Side-Chain Requirements of a Minibinder for a Bacterial PaaI Family Thioesterase

The site considered here, on a bacterial PaaI family thioesterase, posed the problem of covering aromatic and aliphatic side chains that lay among charged residues and accessible backbone groups. Burying nonpolar surface generally favors association, whereas burying a polar group is costly unless a new partner replaces the water it loses.

The target sequence was: MLEKAVPIIEKTGVKIIGLKDRYAKIVMPFETNINHIGIMYGGSLFILAEFSGGVIYYVSFDSSKFFPIVKEVSIRYRRPAMTDVTLEVALEEEEVQEIQEAADREGKKDWVMDLELKDANGEVCSVVHGTWQLRKFPDKE

The starting minibinder, of 82 residues, was: MDEISEKAAQAILNFVALMFVQLPTDEEQAEYKEQAAEKYKALYGEALKNAKTPDDYEVVGFYAFFAEFFKRDAEFYRIMAQ

Backbone model:
């Protein structure tokens, strides 16, 4: 089961192409995600959006103390995507500190991101509003 | 600018994909996360056996960390299922 737990995501060819402290850049390739009318499948764009929360979590928050859940992701498709599509996401250091402090104190804290999905020409093709939640792992003792 | 290795990027990508799987009950979530932890424990052992380059060892480290992550993730859901 786990061996094939995410076969549809693997088939998209989505890749992390930039990763550093509190920053990620992710690409959804066009070639493997073309729908029947010759534009990028909307489901592939949604996967890119949802996936970004997990990737930015990994490089922003202390994964020995906290884990994330996705609460809600909304995407608006503004223009057809006919190229590879990129998503660039970053969190500010103060923002990360505030979220972690609240999650540490209260056991959980929501964080919201507004994201733009851009084609190869830099044009915004979709916009995303999403809410993820940082949760504190239970104390061991 | 820091460039991650292709192997490292793929390992993180797979980890994130498994992280957000949703199941109907906390017990089912716990069982799934326990299976994910066991998968990464096995991947760790195999990767360590075959590791030769610095990039290989970086991935070995990721698998060890991911195994522990999902073990703790499962423990959360076990508590919630009570």
């Amino acid at each position: 089961m786990l061996e094939k737990a995410v076969p549809i995501i693997e088939k998209t060819g989505v890749k992390i192409i930039g990763l550093k402290d509190r920053y990620a850049k992710i690409v959804m390739p066009f070639e493997t995600n073309i729908n029947h009318i010759g534009i990028m499948y909307g489901g592939s764009l949604f996967i890119l959006a949802e996936f970004s929360g997990g990737v930015i979590y990994y490089v922003s928050f202390d994964s020995s103390k906290f884990f994330p859940i996705v609460k809600e992701v909304s995407i608006r498709y503004r223009r057809p995507a006919m190229t590879d599509v990129t998503l660039e996401v970053a969190l500010e250091e103060e923002e990360v500190q505030e979220i972690q402090e609240a999650a540490d104190r209260e056991g959980k804290k929501d964080w919201v991101m507004d994201l733009e999905l851009k084609d190869a020409n830099g044009e915004v093709c979709s916009v995303v509003h999403g809410t993820w939640q940082l949760r504190k792992f239970p104390d061991k003792e | 600018m820091d460039e991650i290795s292709e192997k490292a990027a793929q390992a993180i990508l797979n980890f994130v994909a498994l992280m957000f799987v949703q199941l109907p009950t906390d017990e089912e979530q716990a069982e799934y996360k326990e299976q994910a932890a066991e998968k990464y424990k096995a991947l760790y052992g195999e990767a360590l056996k075959n590791a030769k380059t610095p990039d290989d060892y970086e991935v070995v480290g990721f698998y060890a960390f991911f195994a522990e992550f999902f073990k703790r993730d499962a423990e959360f859901y076990r508590i919630m299922a009570q």

All structures and effects on binding described below came from computational prediction, and none was measured in a laboratory. Each mutant was made from, and compared with, the best binder up to that point, termed the working design. Edits were always to the binder.

(1) The predicted affinity conferred by Asp73 to Val, in helix 3, far exceeded that of the starting design. The aspartate had only grazed target Phe67 and Phe137, whereas valine packed against both. Exchanging a carboxylate for a branched hydrocarbon probably added nonpolar contact and removed the cost of desolvating a charge beside these rings. Val73 was carried forward.

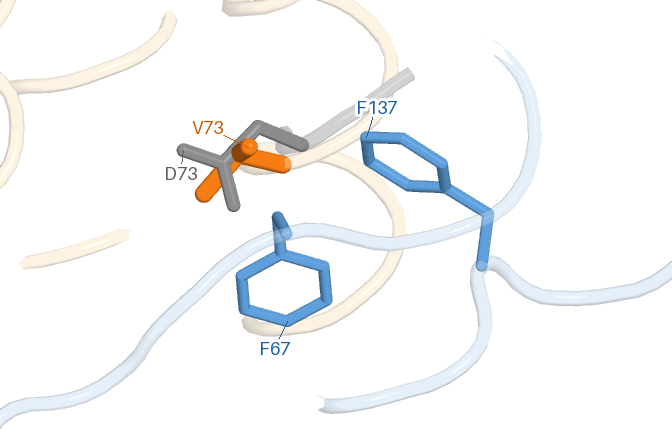
Asp73 to Val is shown beside target Phe67 and Phe137, with the old side chain gray, the new one orange and target residues blue. Here and below, any dashes link polar atoms that lie close in one sampled model; the text follows the consensus of the predictions, so the two can differ.

(2) Under Ala17 to Leu and Met19 to Arg, both in helix 1, predicted affinity moved sharply downward. Leu17 kept target Phe51 but traded Val6 for Ile9, while Arg19 hydrogen-bonded to the backbone of target Pro68 and gave up methionine's contact with Tyr57. Binder Phe20 also lost target Gly53, Pro68 and Ile69. Either the added bulk or the new charge may have unseated this part of the helix, and neither edit was kept.

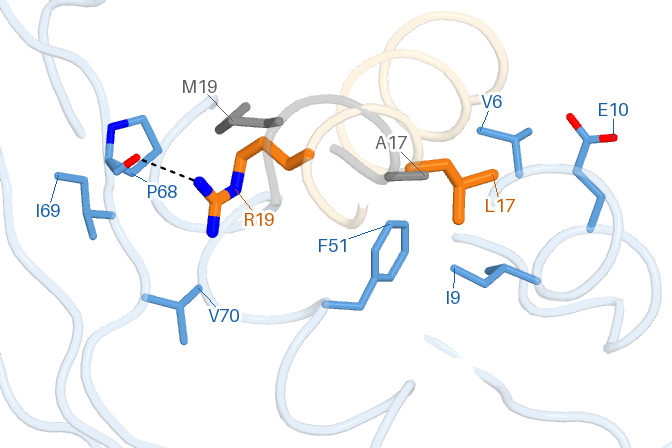
Ala17 to Leu and Met19 to Arg are shown with target Val6, Ile9, Phe51 and Pro68.

(3) Asp2 to Ala with Tyr44 to Phe was, by prediction, a probable wash. Position 2, in the N-terminal loop, only brushed the target strand around Leu19, and position 44, in helix 2, had no lasting contact in either form. Binder Asn14 and Tyr40 picked up target Glu3 and Leu2, respectively, without evident benefit, and the working design stood.

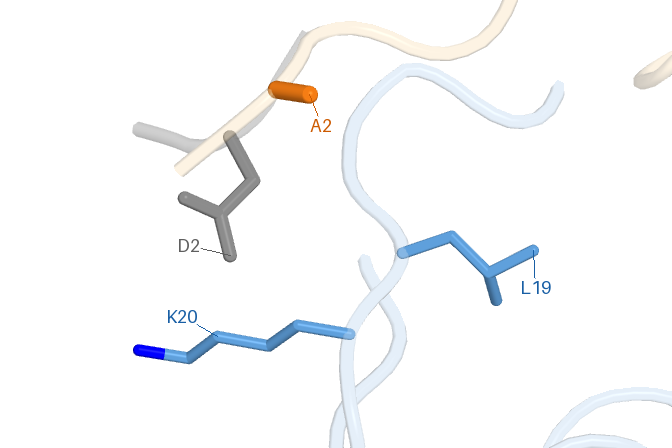
Asp2 to Ala is shown near target Leu19 and Lys20.

(4) Gln35 to Tyr, in helix 2, was expected to leave binding about as it was. Glutamine had scarcely reached target Met1, while tyrosine lay against target Leu2 and hydrogen-bonded to its backbone. Contacts with a possibly mobile chain end may be worth little, and the edit was set aside.

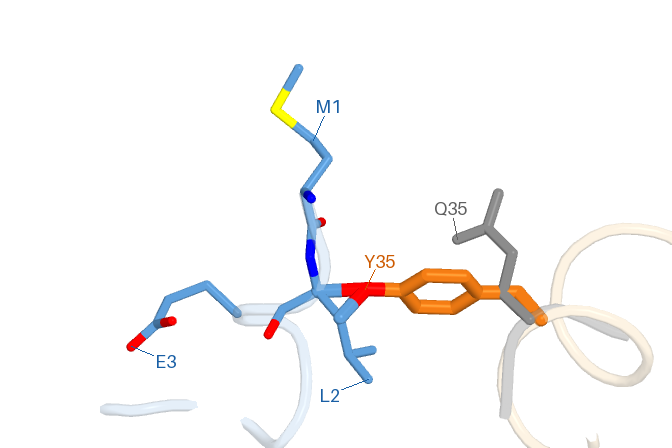
Gln35 to Tyr is shown with target Met1, Leu2 and Glu3.

(5) The computed affinity of the Leu13 to Trp mutant, set against the working design, came out about even. From helix 1, leucine had contacted target Val14, Lys15, Ile16 and Phe51. The indole lost target Lys15 but extended to Ile9, Ile26 and Val55. This hydrophobic patch apparently had room for a larger residue without rewarding it, and Leu13 stayed.

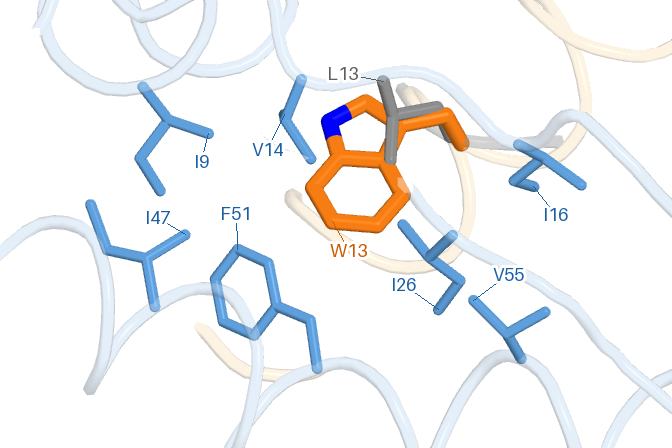
Leu13 to Trp is shown among target Ile9, Val14, Ile16, Ile26, Phe51 and Val55.

(6) Engineered into the working design, Phe20 to Tyr and Phe65 to Val loosened predicted binding. Tyr20, in helix 1, hydrogen-bonded to target Trp132 and the backbone of Glu50 and Gly54, but lost the packing against target Gly53, Pro68 and Ile69. In helix 3, Val65 hardly reached target Ser63, on which the phenylalanine had rested. Burial of a hydroxyl, loss of the ring at position 65, or both could have been responsible, and the pair was dropped.

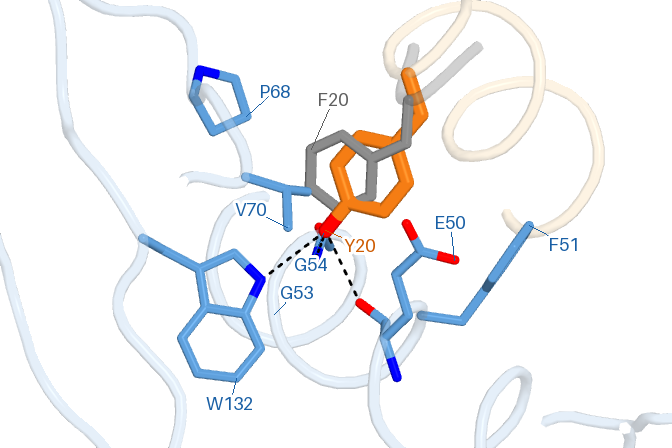
Phe20 to Tyr is shown with target Glu50, Gly53, Gly54, Pro68 and Trp132.

(7) The modelled affinity conferred by Val21 to Leu and Gln35 to Met roughly equalled that of the working design. Loop position 21 made no persistent contact before or after, and position 35 merely exchanged a glancing approach to target Met1 for one to Leu2. Added hydrophobicity seemingly found little to cover, and neither edit was retained.

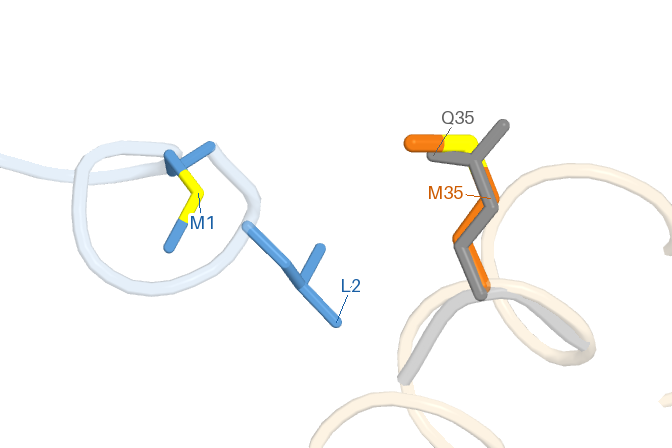
Gln35 to Met is shown beside target Met1 and Leu2.

(8) Under Lys39 to Arg, in helix 2, the predicted affinity of the binder did not move appreciably. Both residues leaned on target Leu2, and since each carries a positive charge on a long aliphatic stem, they were plausibly interchangeable. Lys39 remained.

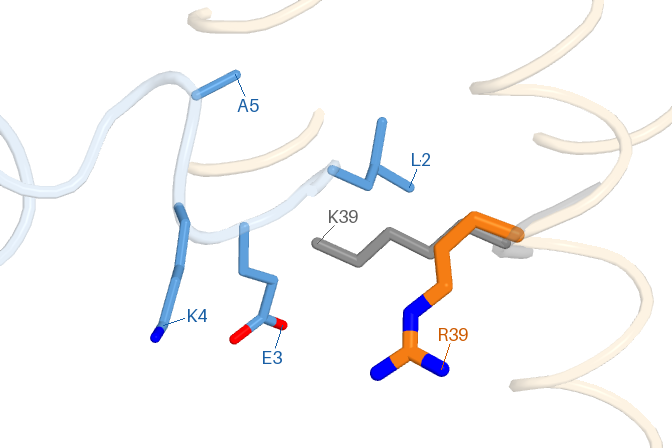
Lys39 to Arg is shown with target Leu2, Glu3, Lys4 and Ala5.

(9) Leu13 to Ser with Arg72 to Val was predicted to be a large impairment. Ser13 held only target Ile16, giving up Val14, Lys15 and Phe51, and binder Ala17 shifted from target Phe51 to Ile9. Val72, in helix 3, kept target Phe137 but lost arginine's hydrogen bond to the backbone of target Ser64. Uncovering the hydrophobic patch was a plausible cause, although the edits were not separated. Both were discarded.

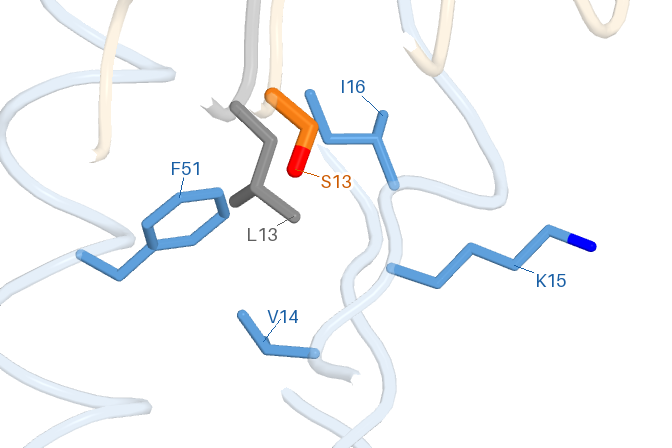
Leu13 to Ser is shown with target Val14, Lys15, Ile16 and Phe51.

(10) Phe62 to Leu and Phe76 to Tyr, both in helix 3, were expected to improve binding. Position 62 still only skimmed target Tyr58, and Tyr76 covered target Phe67, Arg135 and Pro138 as phenylalanine had. Elsewhere, binder Tyr77 gained target Phe67, while binder Phe66 left target Tyr58. The helix may have settled differently, but the contacts did not reveal which edit mattered. Both entered the working design.

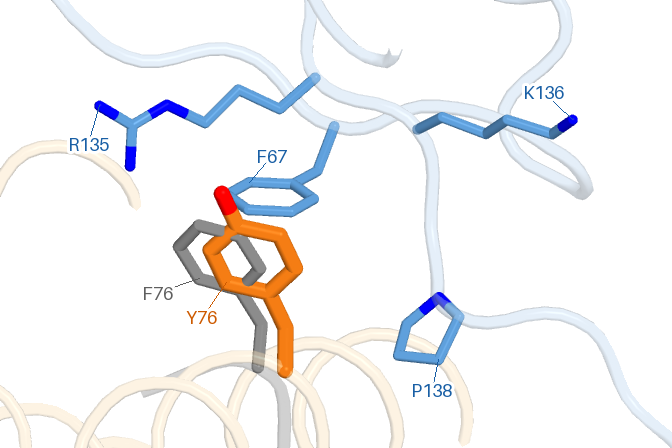
Phe76 to Tyr is shown against target Phe67, Arg135 and Pro138.

(11) The predicted affinity of the Glu3 to Tyr mutant came out about level with that of the working design. Neither side chain at this loop position engaged the target consistently, so the ring presumably stayed in solvent. A new contact between binder Leu18 and target Leu2 brought no evident gain, and Glu3 was kept.

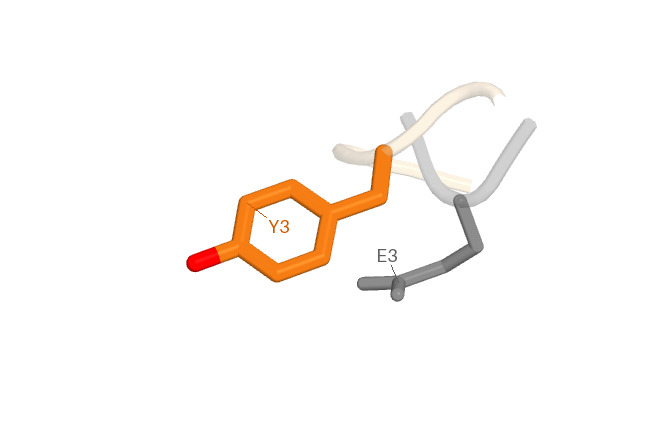
Glu3 to Tyr is shown with no target residue near enough to draw.

(12) Introduced into helix 2, Leu43 to Ala preserved modelled binding. Leucine had packed against target Leu2, and alanine no longer did so. Removing a contact with the target's N-terminus thus appeared to matter as little as adding one, and the working design was unchanged.

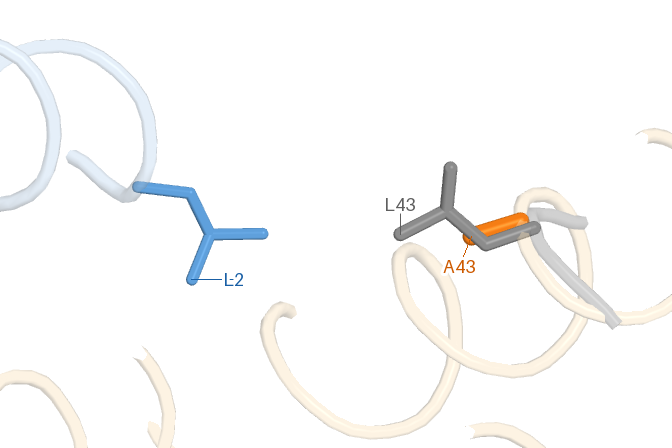
Leu43 to Ala is shown with target Leu2.

(13) The computed affinity conferred by Ala9 to Asp, in helix 1, approximately matched that of the working design. Alanine had lightly touched target Ile16, whereas aspartate packed against target Lys15 and Ile16 and hydrogen-bonded to the latter's backbone. The new interactions may only have repaid the desolvation of the carboxylate. The edit was not adopted.

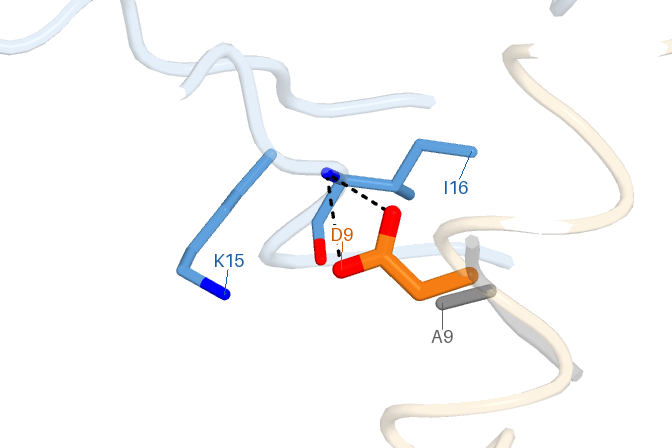
Ala9 to Asp is shown beside target Lys15 and Ile16.

(14) Under Gln22 to Trp and Arg72 to Gln, predicted affinity hardly moved. Loop position 22 lost its faint contact with target Val70. Gln72 stayed on target Phe137, without arginine's hydrogen bond to target Ser64 but also without its like charge near target Lys140. These changes may have cancelled or each been small, and neither edit was carried forward.

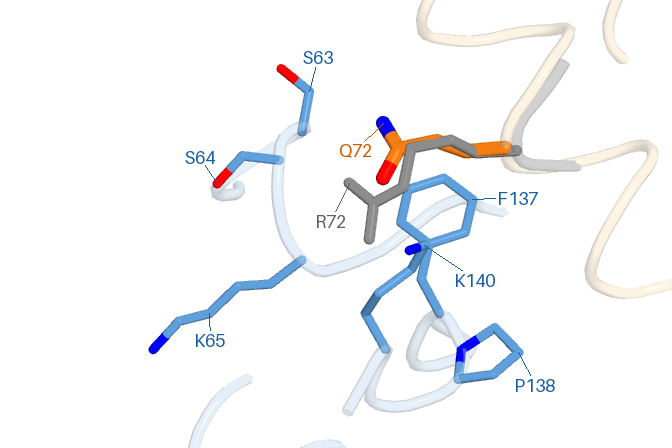
Arg72 to Gln is shown with target Ser64, Phe137 and Lys140.

(15) Met1 to Ser with Ala9 to Gly was, by prediction, a probable improvement. In the working design Met1 had rested on target Tyr58 and Val59, whereas Ser1 lay loosely by target Leu19 and Lys20. Gly9, like alanine, only grazed target Ile16. The gains came nearby, where binder Asp2 packed against target Gly18 and Lys20, and binder Ile4 against target Ile16. One or both smaller residues may have let the N-terminal loop settle along this strand. Both were carried forward.

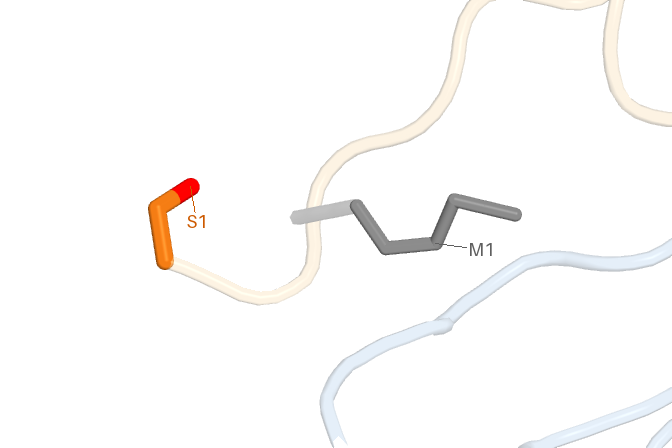
Met1 to Ser is shown with the old binder overlaid on the new pose and no target residue close enough to draw.

(16) Ile12 to Thr and Arg72 to Met were expected to weaken binding. Thr12, in helix 1, still met target Ile16 and Tyr58, though with a smaller, more polar side chain. Met72 retained target Phe137 but not the hydrogen bond to Ser64, and binder Asp2 lost target Gly18. Poorer nonpolar burial at position 12 was a reasonable but unproven explanation, and the pair was rejected.

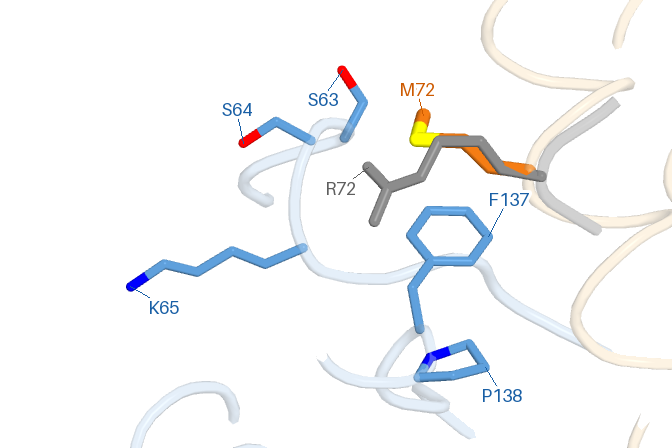
Arg72 to Met is shown with target Ser64, Phe137 and Pro138.

(17) The modelled affinity of the Tyr77 to Glu mutant, set against the working design, came out behind. From helix 3, tyrosine had packed against target Phe67 and hydrogen-bonded to target Arg135. Glutamate held neither, despite a charge complementary to the arginine. Binder Asp2, Leu18 and Gln22 also lost contacts with target Gly18, Ala5 and Val70, respectively. The ring probably supplied both nonpolar surface and the reach for the hydrogen bond, and Tyr77 stayed.

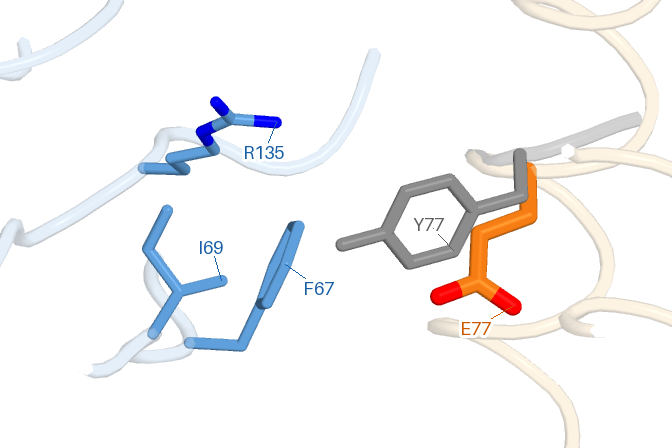
Tyr77 to Glu is shown with target Phe67, Ile69 and Arg135.

(18) Placed in the working design, Gln35 to Lys preserved predicted binding. Glutamine's marginal contact with target Leu2 disappeared, and lysine formed no stable replacement. As with tyrosine and methionine, the result suggested a peripheral position, and the edit was not kept.

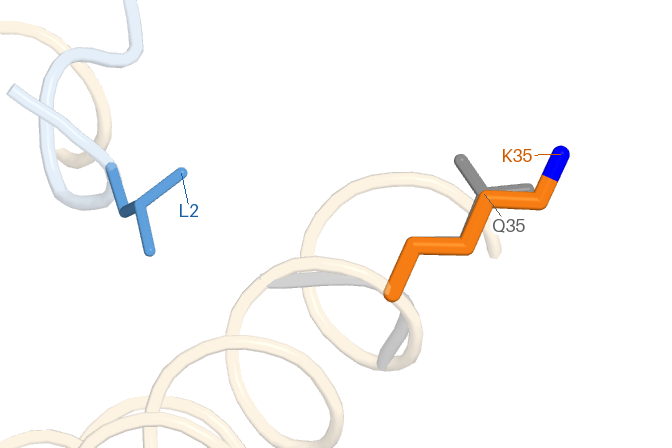
Gln35 to Lys is shown near target Leu2.

(19) The predicted affinity conferred by Arg72 to Asn was about equal to that of the working design. Asparagine maintained the packing against target Phe137 without the hydrogen bond to target Ser64, and binder Met19 gained target Gly54. That bond therefore seemed dispensable, which pointed toward positions 13 and 12 as the sources of loss in mutants 9 and 16, although Val72 and Met72 were never examined alone. Arg72 remained.

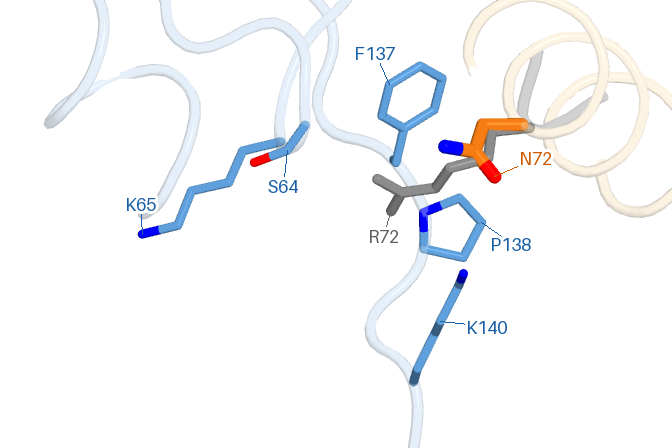
Arg72 to Asn is shown with target Ser64, Phe137 and Lys140.

The best design overall was mutant 15, which carried Met1 to Ser, Ala9 to Gly, Phe62 to Leu, Asp73 to Val and Phe76 to Tyr. Its interface was confidently modelled, and its predicted binding was far better than that of the start.

Its sequence was: SDEISEKAGQAILNFVALMFVQLPTDEEQAEYKEQAAEKYKALYGEALKNAKTPDDYEVVGLYAFFAEFFKRVAEYYRIMAQ

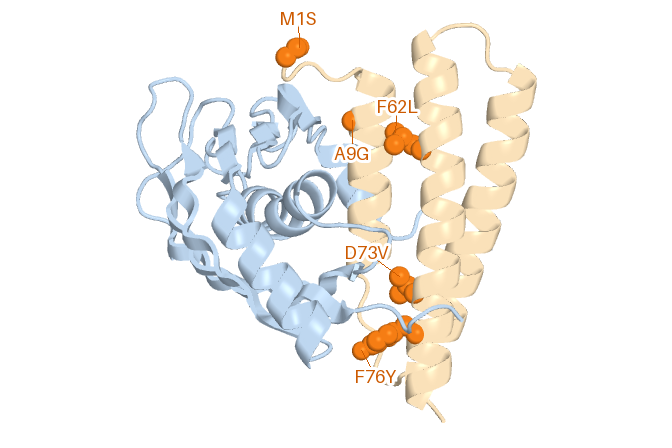
The final complex is shown with the target pale blue, the binder pale orange and the side chains that differ from the start as orange spheres.

Taken together, the predictions favored a largely nonpolar interface carried by helices 1 and 3. On helix 1, binder Ile12 and Leu13 covered the target strand around Ile16, Val16 and Ala17 met target Phe51, Met19 lay on target Tyr57 and Pro68, and Phe20 fitted among target Gly53, Gly54, Pro68 and Trp132. Position 13 accepted either leucine or tryptophan. Mutants with small polar residues at 12 or 13, leucine at 17, arginine at 19 or tyrosine at 20 all fared worse, though each carried a second edit that could have contributed.

On helix 3, the clearest predicted preference was for a compact hydrophobic residue over a carboxylate at position 73, facing target Phe67 and Phe137. Binder Phe69, Tyr76 and Tyr77 surrounded target Phe67 with aromatic rings, and glutamate at 77 was disfavored. Position 72 tolerated glutamine and asparagine. Leu62 with Tyr76, and Ser1 with Gly9, were favored as pairs, whereas helix 2 contacts with the target's N-terminus counted for little. Overall, the predictions favored preserving close hydrophobic packing, keeping acidic side chains away from target Phe67, and avoiding reliance on added hydrogen bonds alone.